# Shaping an antibody Fv against UPF0231 protein KPN78578_01240

Let's begin with the surface our antibody covers on UPF0231 protein KPN78578_01240. It is a stretch of strands exposing tryptophan, methionine and leucine, bordered by loops bearing charged residues and tyrosines. Every structure and binding outcome here is a computed prediction, with nothing measured in an assay.

Our target is: MDYEFLRDITGVVKVRMSMDHEAIGHWFNEEVKGNLALLDEVEQAARTVKGSERSWQRAGHEYTLWLDGEEVMIRANQLEFSGDEIEEGMSYYDEESLSLCGVEDFLQVVAAYREFMQQR

Our starting Fv is: VH: EVQLVESGGDLVKPGGSLKLSCAASGFTFGDYFMSWVRQTPDKRLEWVATINDNGDQTYYPDTVKGRFTISRDNAKNTLYLQMSSLKSEDTAMYYCTRKEILKLLLGRDGVYWGQGTSVTVSS VL: NIMMTQSPSSLAVSAGEKVTMNCKSSQSLYISRLEKNDLAWYQQKPGQSPKLLIYWASTRYSGVPDRFTGSGSGTDFTLTISSVQTEDLAVYYCHQGFFNFRQTFGGGTKLEIK

Structure prediction before any mutation:
Amino acid sequence: MDYEFLRDITGVVKVRMSMDHEAIGHWFNEEVKGNLALLDEVEQAARTVKGSERSWQRAGHEYTLWLDGEEVMIRANQLEFSGDEIEEGMSYYDEESLSLCGVEDFLQVVAAYREFMQQR
Amino acid sequence: EVQLVESGGDLVKPGGSLKLSCAASGFTFGDYFMSWVRQTPDKRLEWVATINDNGDQTYYPDTVKGRFTISRDNAKNTLYLQMSSLKSEDTAMYYCTRKEILKLLLGRDGVYWGQGTSVTVSS
Amino acid sequence: NIMMTQSPSSLAVSAGEKVTMNCKSSQSLYISRLEKNDLAWYQQKPGQSPKLLIYWASTRYSGVPDRFTGSGSGTDFTLTISSVQTEDLAVYYCHQGFFNFRQTFGGGTKLEIK
């Protein structure tokens, strides 16, 4: 799982993830948006559930993060937004709207994002 | 042991209102999405509502949207379904279910259904 | 909405016979990122609530006997009972939506034992 951080000319930080992990980047860009308090909450949840059968989730405006002691999933809320029937030839599910990764790999991205946010 | 116990089913007139309850035990209720599924007299199964773990997101089919409200009280381990503007086609057995979005994928926890509570909408 | 169509609507067989029943969805249930089909089979015996038999199209739920086999992918799915027992008298429903907030059930296949 590869990632990079970009700062645009307005100073806004964007996260770009490798293939299959696009929803992780979208979560940073649409839910986190530099709010390190949200990341504190996620990291605390990961510590709390580690070594147990418990899980934790955080529903955002556009993306929901789910985690347990081993894995993180990020999923777009809009997969089921309208309830309208999907037209023939359209996917009910967009591949960029769902990503899974190991909790330790995810926490590495979180740590890297914090470090990048602290630069300049 | 996981248990889901529905209550509050009754006979009501068309246009009436009714609130169903589901008492949950044997698991951490606040960790799970919950759903209501109904079975009509012709034995069809129909999903009627889903609520997320903290209760701030809800989902409904068009058949009940605007008339039914799913809610939860995590301190009381209780799921609710407020039904209004009831129609004869709402006559069914209403089941409380634990919604399994990802738990089965991760090899955790099973699927559970309550025993149901009966709602009859008749003149 | 995803439509789920089951066939046949009912059938009757003798104990020990092999039974197959079919489920078709109006859209693919394959989730490529998970490499799984979001299709389940439920069994509902008379007077009981539905019980999960099969999920992810082919995975048996805990405690389900080996005679129950799920197969298929995409839009076409099959439940097979290799040697029907008298306790298998039930209505069988296919289902999609474990991965979705919305759910759809098939109309059911009623199995009777002669």

Numbering runs sequentially along each chain. At the outset, heavy-chain Leu102 in CDR-H3 rests on target Trp66 and Met73, light-chain Phe99 lies against target Met73 and Leu98, and light-chain Arg33 pairs with target Asp20 and Glu22. We compare each candidate with the parent sequence, meaning the best design so far.

## Heavy-chain Phe33Ile/Asp53Asn/Glu100Asp/Ile101Leu

With heavy-chain Phe33Ile/Asp53Asn/Glu100Asp/Ile101Leu, predicted binding is greatly improved. The pose shifts. Heavy-chain Asp100 hydrogen-bonds to target Ser55, where the longer glutamate had no steady partner. Leu101 settles on target Trp66 and Asn53 on target Gln57, replacing glancing contacts, while Ile33 gives up most of phenylalanine's packing on target Gln57. The loops seem to fit better together, though we can't credit any single mutation. This becomes the parent sequence.

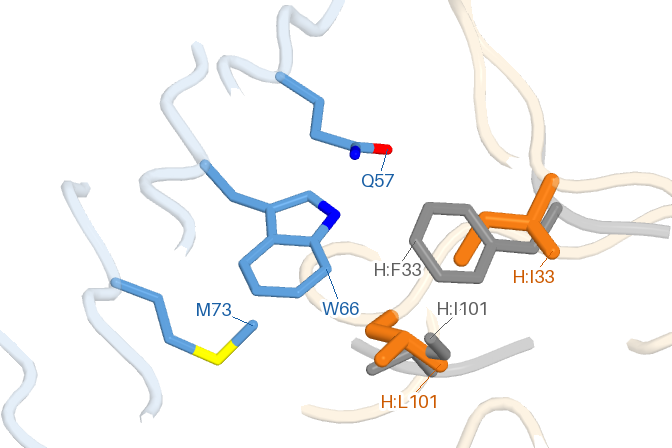
Heavy-chain Ile101Leu and Phe33Ile, with old side chains gray, new ones orange, and target Gln57, Trp66 and Met73 blue. The close-ups each come from a single predicted structure, whose polar contacts are dashed; the description keeps to bonds found in a majority of the models.

## Heavy-chain Leu101Phe/Leu106Ile and light-chain Ser32Gly

Heavy-chain Leu101Phe/Leu106Ile with light-chain Ser32Gly is predicted to bind more weakly. The phenylalanine reaches target Met73 as well as Trp66, but the isoleucine leaves target Glu71, and glycine loses serine's hydrogen bond to target Glu95. The pose shifts, gaining polar contacts with target Ala59 and Glu53 but shedding packing on Arg54 and Gln57. The losses apparently dominate, and the parent sequence stays.

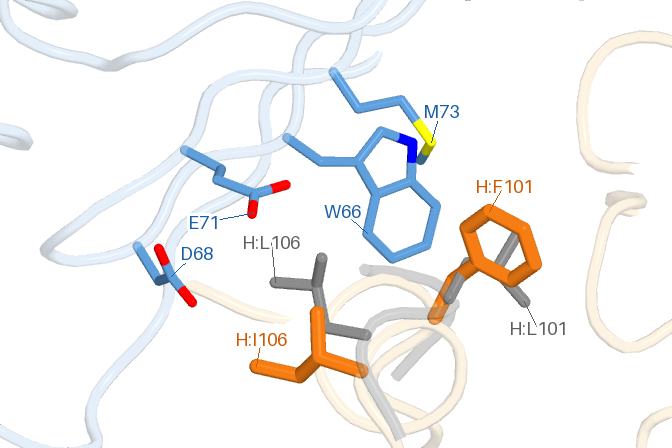
Heavy-chain Leu101Phe/Leu106Ile beside target Trp66, Asp68, Glu71 and Met73.

## Heavy-chain Asn52Leu/Gln57Asn/Asp100Ser and light-chain Ile31Tyr

Heavy-chain Asn52Leu/Gln57Asn/Asp100Ser with light-chain Ile31Tyr is expected to be a much weaker binder. No reliable pose emerges, so we can only reason from the parent sequence. There, heavy-chain Gln57 bonds to the backbone of target Gly60, and heavy-chain Asp100 to target Ser55. Shorter side chains may not reach, and tyrosine may crowd target Tyr92 and Tyr93.

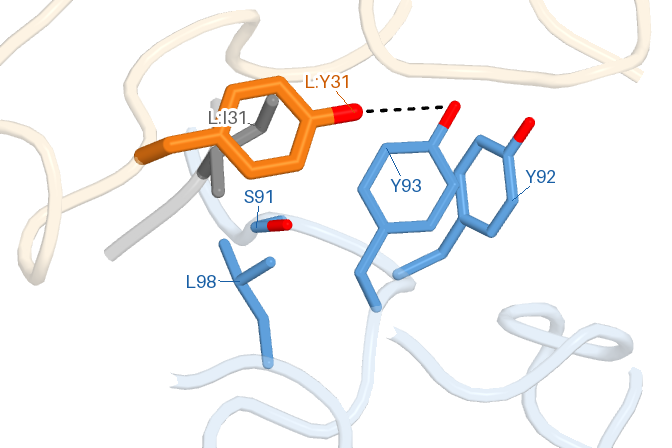
Light-chain Ile31Tyr near target Ser91, Tyr92, Tyr93 and Leu98.

## Heavy-chain Ile33Met/Leu102Gln and light-chain Leu29Asp

For heavy-chain Ile33Met/Leu102Gln with light-chain Leu29Asp, predicted binding is sharply reduced, and the placement is uncertain. Of the replaced residues, only heavy-chain Leu102 is well engaged, against target Trp66, Leu67, Asp68 and Met73. A polar amide on that largely hydrophobic patch is a plausible cause.

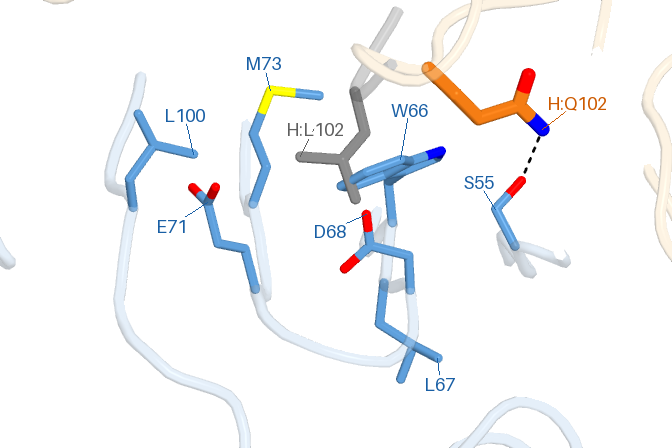
Heavy-chain Leu102Gln among target Trp66, Leu67, Asp68 and Met73.

## Heavy-chain Asp100Tyr/Leu101Thr and light-chain Ser32Ala

Heavy-chain Asp100Tyr/Leu101Thr with light-chain Ser32Ala is computed to be highly unfavorable. We have no trustworthy structure, but look at what goes: the aspartate bonded to target Ser55, the leucine on target Trp66, and the hydroxyl bonded to target Glu95. Any of these could matter.

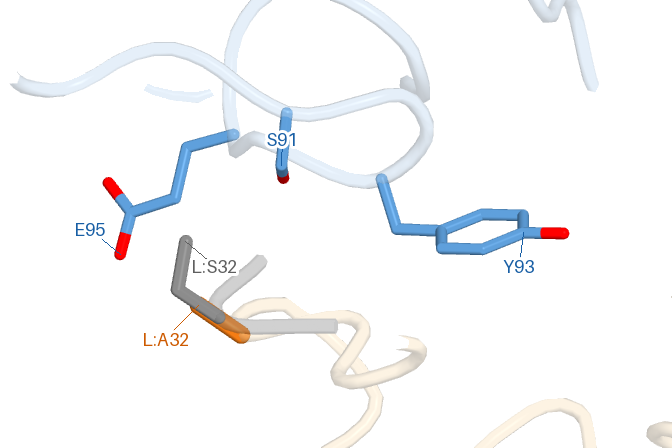
Light-chain Ser32Ala beside target Ser91, Tyr93 and Glu95.

## Heavy-chain Tyr59Ala and light-chain Tyr30Phe/Ile31Tyr/Phe99Leu

Heavy-chain Tyr59Ala with light-chain Tyr30Phe/Ile31Tyr/Phe99Leu is predicted to bind far more weakly, and cannot be placed with confidence. In the parent sequence, light-chain Phe99 spans target Met73, Arg75, Tyr93 and Leu98, while heavy-chain Tyr59 leans on target Glu80. Removing those rings probably costs packing.

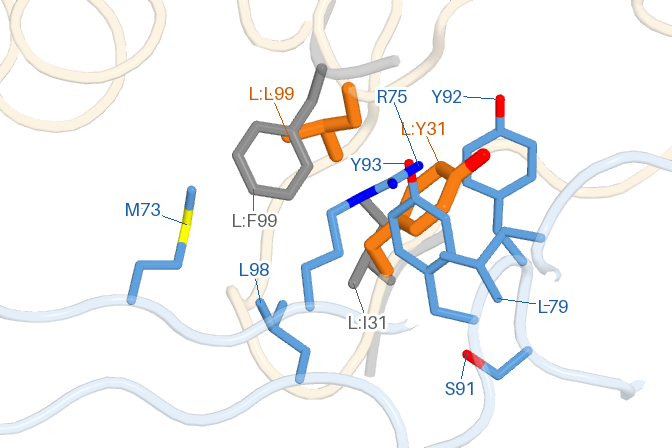
Light-chain Phe99Leu and Ile31Tyr, laid onto the parent sequence's pose, with target Met73, Arg75, Tyr92, Tyr93 and Leu98.

## Heavy-chain Leu102Phe and light-chain Ser32Asp/Arg33Ser/Phe99Leu

With heavy-chain Leu102Phe and light-chain Ser32Asp/Arg33Ser/Phe99Leu, predicted binding is much weaker. The pose is unreliable, but charge suggests a reason. The light chain loses its salt bridges to target Asp20 and Glu22, and puts a carboxylate where serine met target Glu95. The other mutations also reshape side chains that cover target Met73.

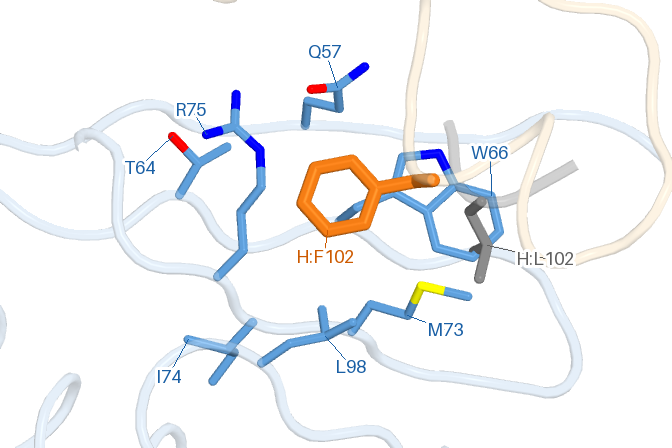
Heavy-chain Leu102Phe near target Thr64, Trp66, Met73 and Arg75.

## Heavy-chain Asn53Lys/Leu101Val and light-chain Gln27Tyr/Arg33His

Heavy-chain Asn53Lys/Leu101Val with light-chain Gln27Tyr/Arg33His is expected to be a far weaker binder, with no dependable pose. Histidine, shorter than arginine and mostly neutral, is probably a poor partner for target Asp20 and Glu22. Valine may also fall short of target Trp66. Our first candidate remains the parent sequence.

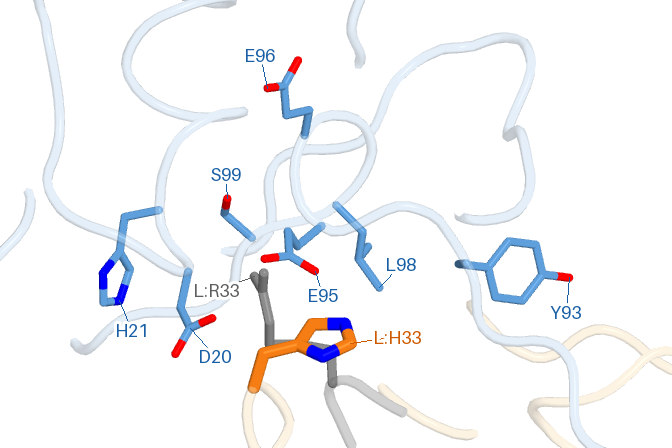
Light-chain Arg33His near target Asp20, His21, Glu95 and Leu98.

## Heavy-chain Asp31Phe/Lys99Tyr/Leu101Ile

Heavy-chain Asp31Phe/Lys99Tyr/Leu101Ile is predicted to bind more tightly. The pose shifts, and position 31 trades a salt bridge with target Arg54 for packing across target Thr48, Val49, Arg54 and Trp56. The backbones of heavy-chain Phe31, Ile33 and Tyr99 now hydrogen-bond with target Gln57. Position 101, isoleucine once again, covers target Met73 as well as Trp66.

Notice that this same isoleucine only grazed the target at the start, so its fit seems to depend on its surroundings. We carry all three mutations forward.

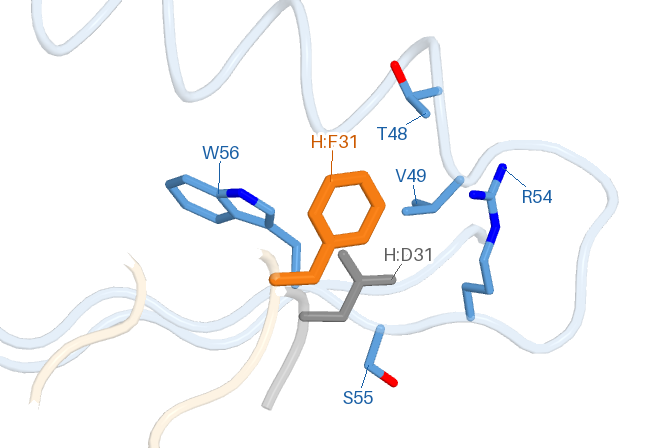
Heavy-chain Asp31Phe, with the old binder laid onto the new pose, beside target Thr48, Val49, Arg54, Ser55 and Trp56.

## Heavy-chain Phe31His/Tyr32Leu

With heavy-chain Phe31His/Tyr32Leu, predicted binding is essentially unchanged. Histidine lets go of target Thr48, Val49 and Arg54, but keeps Trp56 and the backbone pairing with target Gln57. It also takes over the tyrosine's bond to the backbone of target Ser55, while leucine still rests on target Gln57. That may be compensation enough. The parent sequence stays.

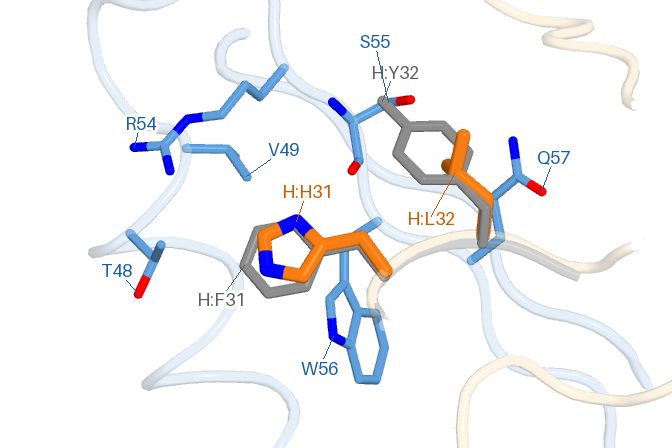
Heavy-chain Phe31His/Tyr32Leu with target Thr48, Val49 and Arg54 through Gln57.

## Heavy-chain Asn52Tyr/Tyr99Asn and light-chain Arg33His/Arg102Lys

Heavy-chain Asn52Tyr/Tyr99Asn with light-chain Arg33His/Arg102Lys is computed to be strongly unfavorable, and no clear pose results. Again we remove the arginine facing target Asp20 and Glu22. Tyrosine may also be too bulky where asparagine fitted against target Arg58 and Ala59.

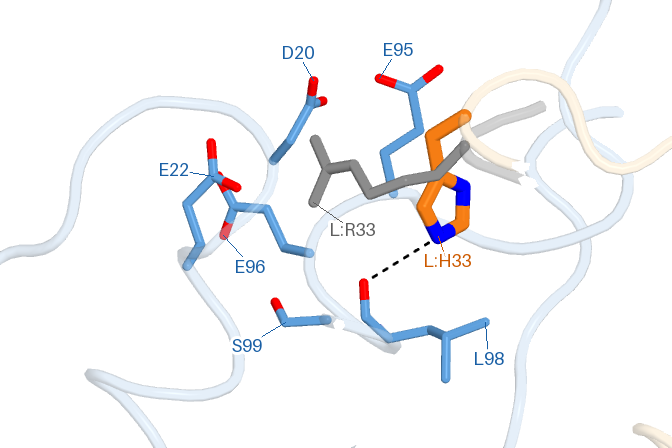
Light-chain Arg33His with target Asp20, Glu22, Glu95 and Leu98.

## Heavy-chain Tyr59Ile and light-chain Leu34Thr/Arg102Pro

For heavy-chain Tyr59Ile with light-chain Leu34Thr/Arg102Pro, predicted binding is greatly reduced. The antibody sits differently, with the isoleucine on target Phe81 and Ile86 and the proline on target Glu88. Gone are tyrosine's bond to target Gly60, leucine's packing on target Leu98, and arginine's links to target Leu79 and Glu80. The new contacts seem a poor exchange.

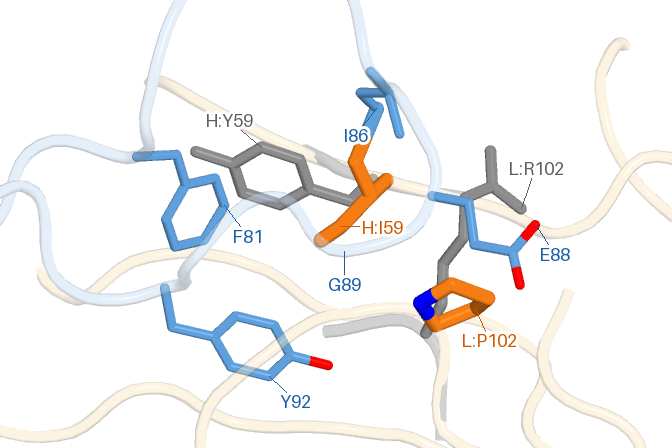
Heavy-chain Tyr59Ile and light-chain Arg102Pro, with the old binder laid onto the new pose, near target Phe81, Ile86 and Glu88.

## Heavy-chain Tyr32Ser/Asn52Gln/Tyr59Ser and light-chain Arg102Asn

Heavy-chain Tyr32Ser/Asn52Gln/Tyr59Ser with light-chain Arg102Asn is predicted to bind much more weakly, and its position is unresolved. The replaced side chains bond to the target backbone at Ser55, Ala59, Gly60 and Leu79, respectively. Such bonds demand the proper reach, and every one of these mutations changes it, which may explain the result.

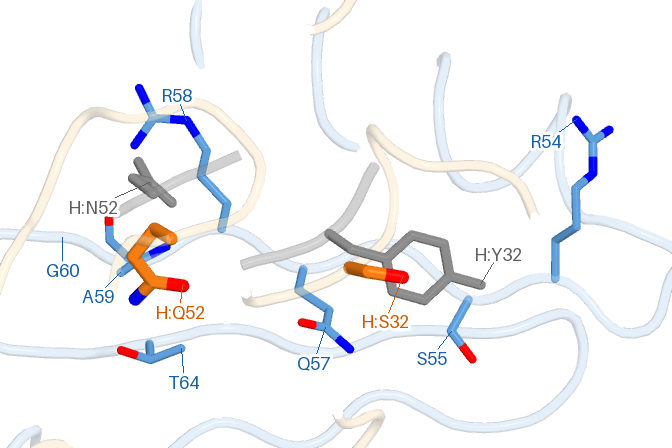
Heavy-chain Asn52Gln and Tyr32Ser, laid onto the parent sequence's pose, near target Ser55, Gln57, Arg58 and Ala59.

## Heavy-chain Asn52Asp and light-chain Leu29Ile

Heavy-chain Asn52Asp with light-chain Leu29Ile is expected to be a stronger binder. Aspartate keeps asparagine's size and exchanges a bond to the backbone of target Ala59 for a salt bridge with target Arg58, which heavy-chain Asn53 now engages too. The isoleucine packs against target Tyr92, where leucine only brushed Tyr93. Light-chain Arg33 gains a salt bridge to target Glu95, while light-chain Arg102 loses its own to target Glu80. Either mutation could be responsible, and both enter the parent sequence.

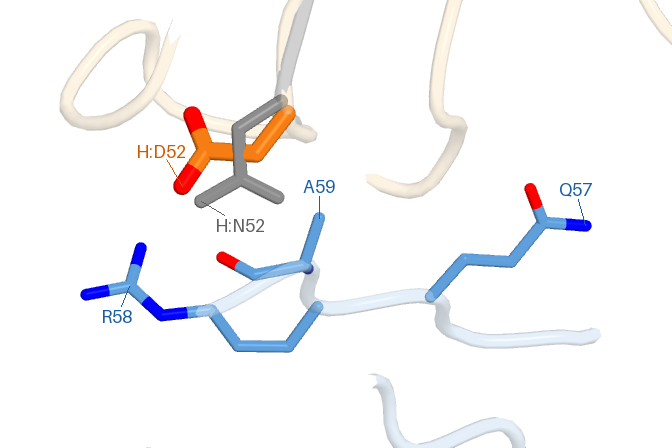
Heavy-chain Asn52Asp beside target Gln57, Arg58 and Ala59.

## Heavy-chain Asp56Gly/Gln57Met/Asp100Glu and light-chain Ser32Val

With heavy-chain Asp56Gly/Gln57Met/Asp100Glu and light-chain Ser32Val, predicted binding is far weaker. Glycine abandons a salt bridge to target Arg58. Methionine keeps glutamine's packing but not its hydrogen bond to target His61, and valine loses the bond to target Glu95. The glutamate still reaches target Ser55, so the missing polar contacts are the likelier explanation.

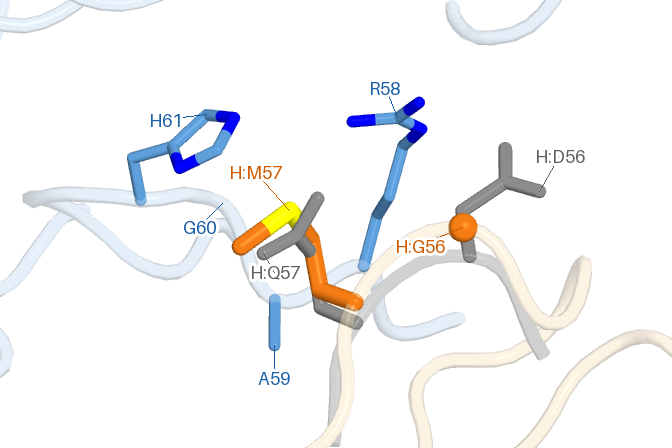
Heavy-chain Gln57Met and Asp56Gly with target Arg58 through His61.

## Heavy-chain Phe31Glu/Tyr59His and light-chain Phe99Leu

Heavy-chain Phe31Glu/Tyr59His with light-chain Phe99Leu is computed to be unfavorable. Glutamate pairs with target Arg54 but leaves Thr48 and Val49. Histidine loses the bond to target Gly60, and leucine picks up target Trp66 while releasing Tyr93 and Leu98. The new salt bridge apparently cannot repay what the larger rings provided.

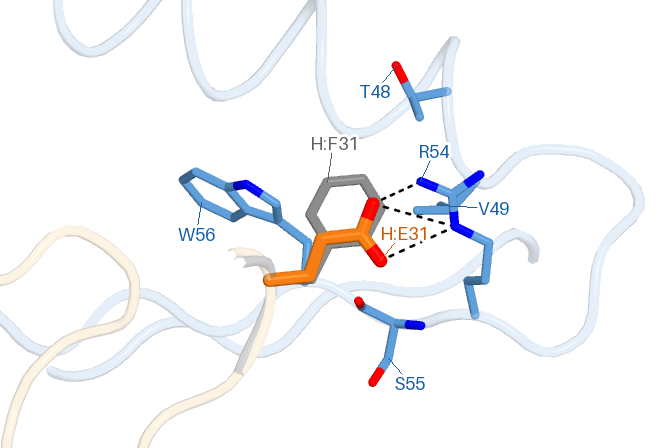
Heavy-chain Phe31Glu beside target Thr48, Val49, Arg54, Ser55 and Trp56.

## Light-chain Ile29Leu/Asp38Arg

For light-chain Ile29Leu/Asp38Arg, predicted binding is sharply reduced. Target Tyr92 loses its packing with light-chain positions 29 and 2, and heavy-chain contacts with target Arg58 and Ala59 slip. Position 38 scarcely meets the target before or after. The contacts don't fully explain so large a drop, though the charge reversal might disturb the antibody's own loops.

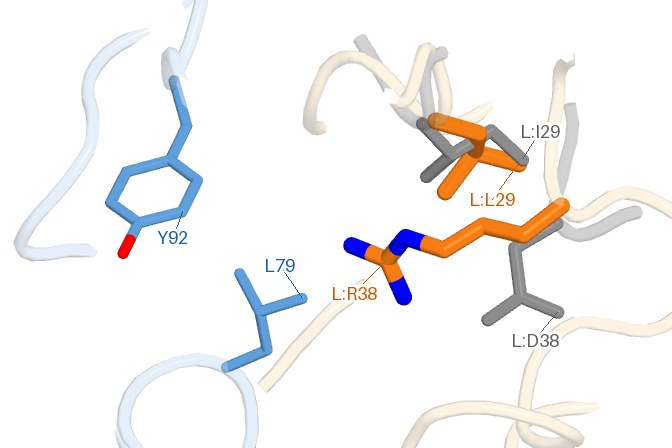
Light-chain Ile29Leu/Asp38Arg near target Leu79 and Tyr92.

## What this target wants

Our best design is the candidate that added heavy-chain Asn52Asp and light-chain Leu29Ile: VH: EVQLVESGGDLVKPGGSLKLSCAASGFTFGFYIMSWVRQTPDKRLEWVATIDNNGDQTYYPDTVKGRFTISRDNAKNTLYLQMSSLKSEDTAMYYCTRYDILKLLLGRDGVYWGQGTSVTVSS VL: NIMMTQSPSSLAVSAGEKVTMNCKSSQSIYISRLEKNDLAWYQQKPGQSPKLLIYWASTRYSGVPDRFTGSGSGTDFTLTISSVQTEDLAVYYCHQGFFNFRQTFGGGTKLEIK

Altogether it carries heavy-chain Asp31Phe/Phe33Ile/Asn52Asp/Asp53Asn/Lys99Tyr/Glu100Asp and light-chain Leu29Ile. It is predicted to bind far more tightly than the start, with a confidently modelled interface.

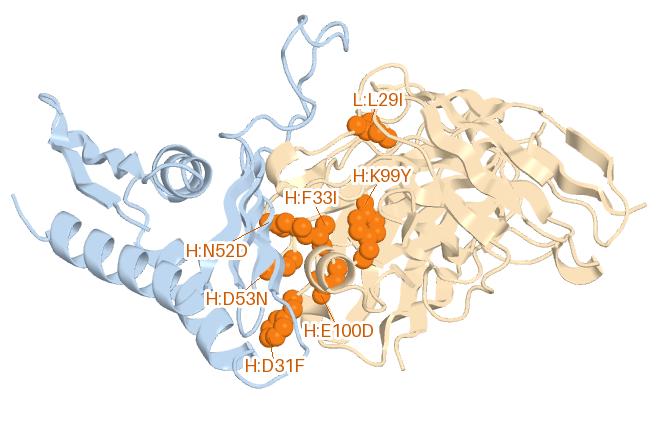
The final complex, target pale blue and binder pale orange, with side chains that differ from the start as orange spheres.

So what do we take away? The mutations came in groups, so each preference is an inference. On the heavy chain, the predictions favor a ring at 31 against target Trp56, and aliphatic side chains at 101 and 102 over target Trp66 and Met73. Around these, they favor aspartates at 52 and 56 for target Arg58, and hydrogen-bonding side chains at 57, 59 and 100 for target His61, Gly60 and Ser55.

On the light chain, they favor isoleucines at 29 and 31 against target Tyr92 and Tyr93, phenylalanine at 99 across target Met73 and Leu98, and serine at 32 with arginine at 33 facing the acidic patch of target Asp20, Glu22 and Glu95.

The predictions argue against removing that arginine or placing an acid beside it, making the hydrophobic center polar, and shrinking heavy-chain Tyr59 or light-chain Phe99.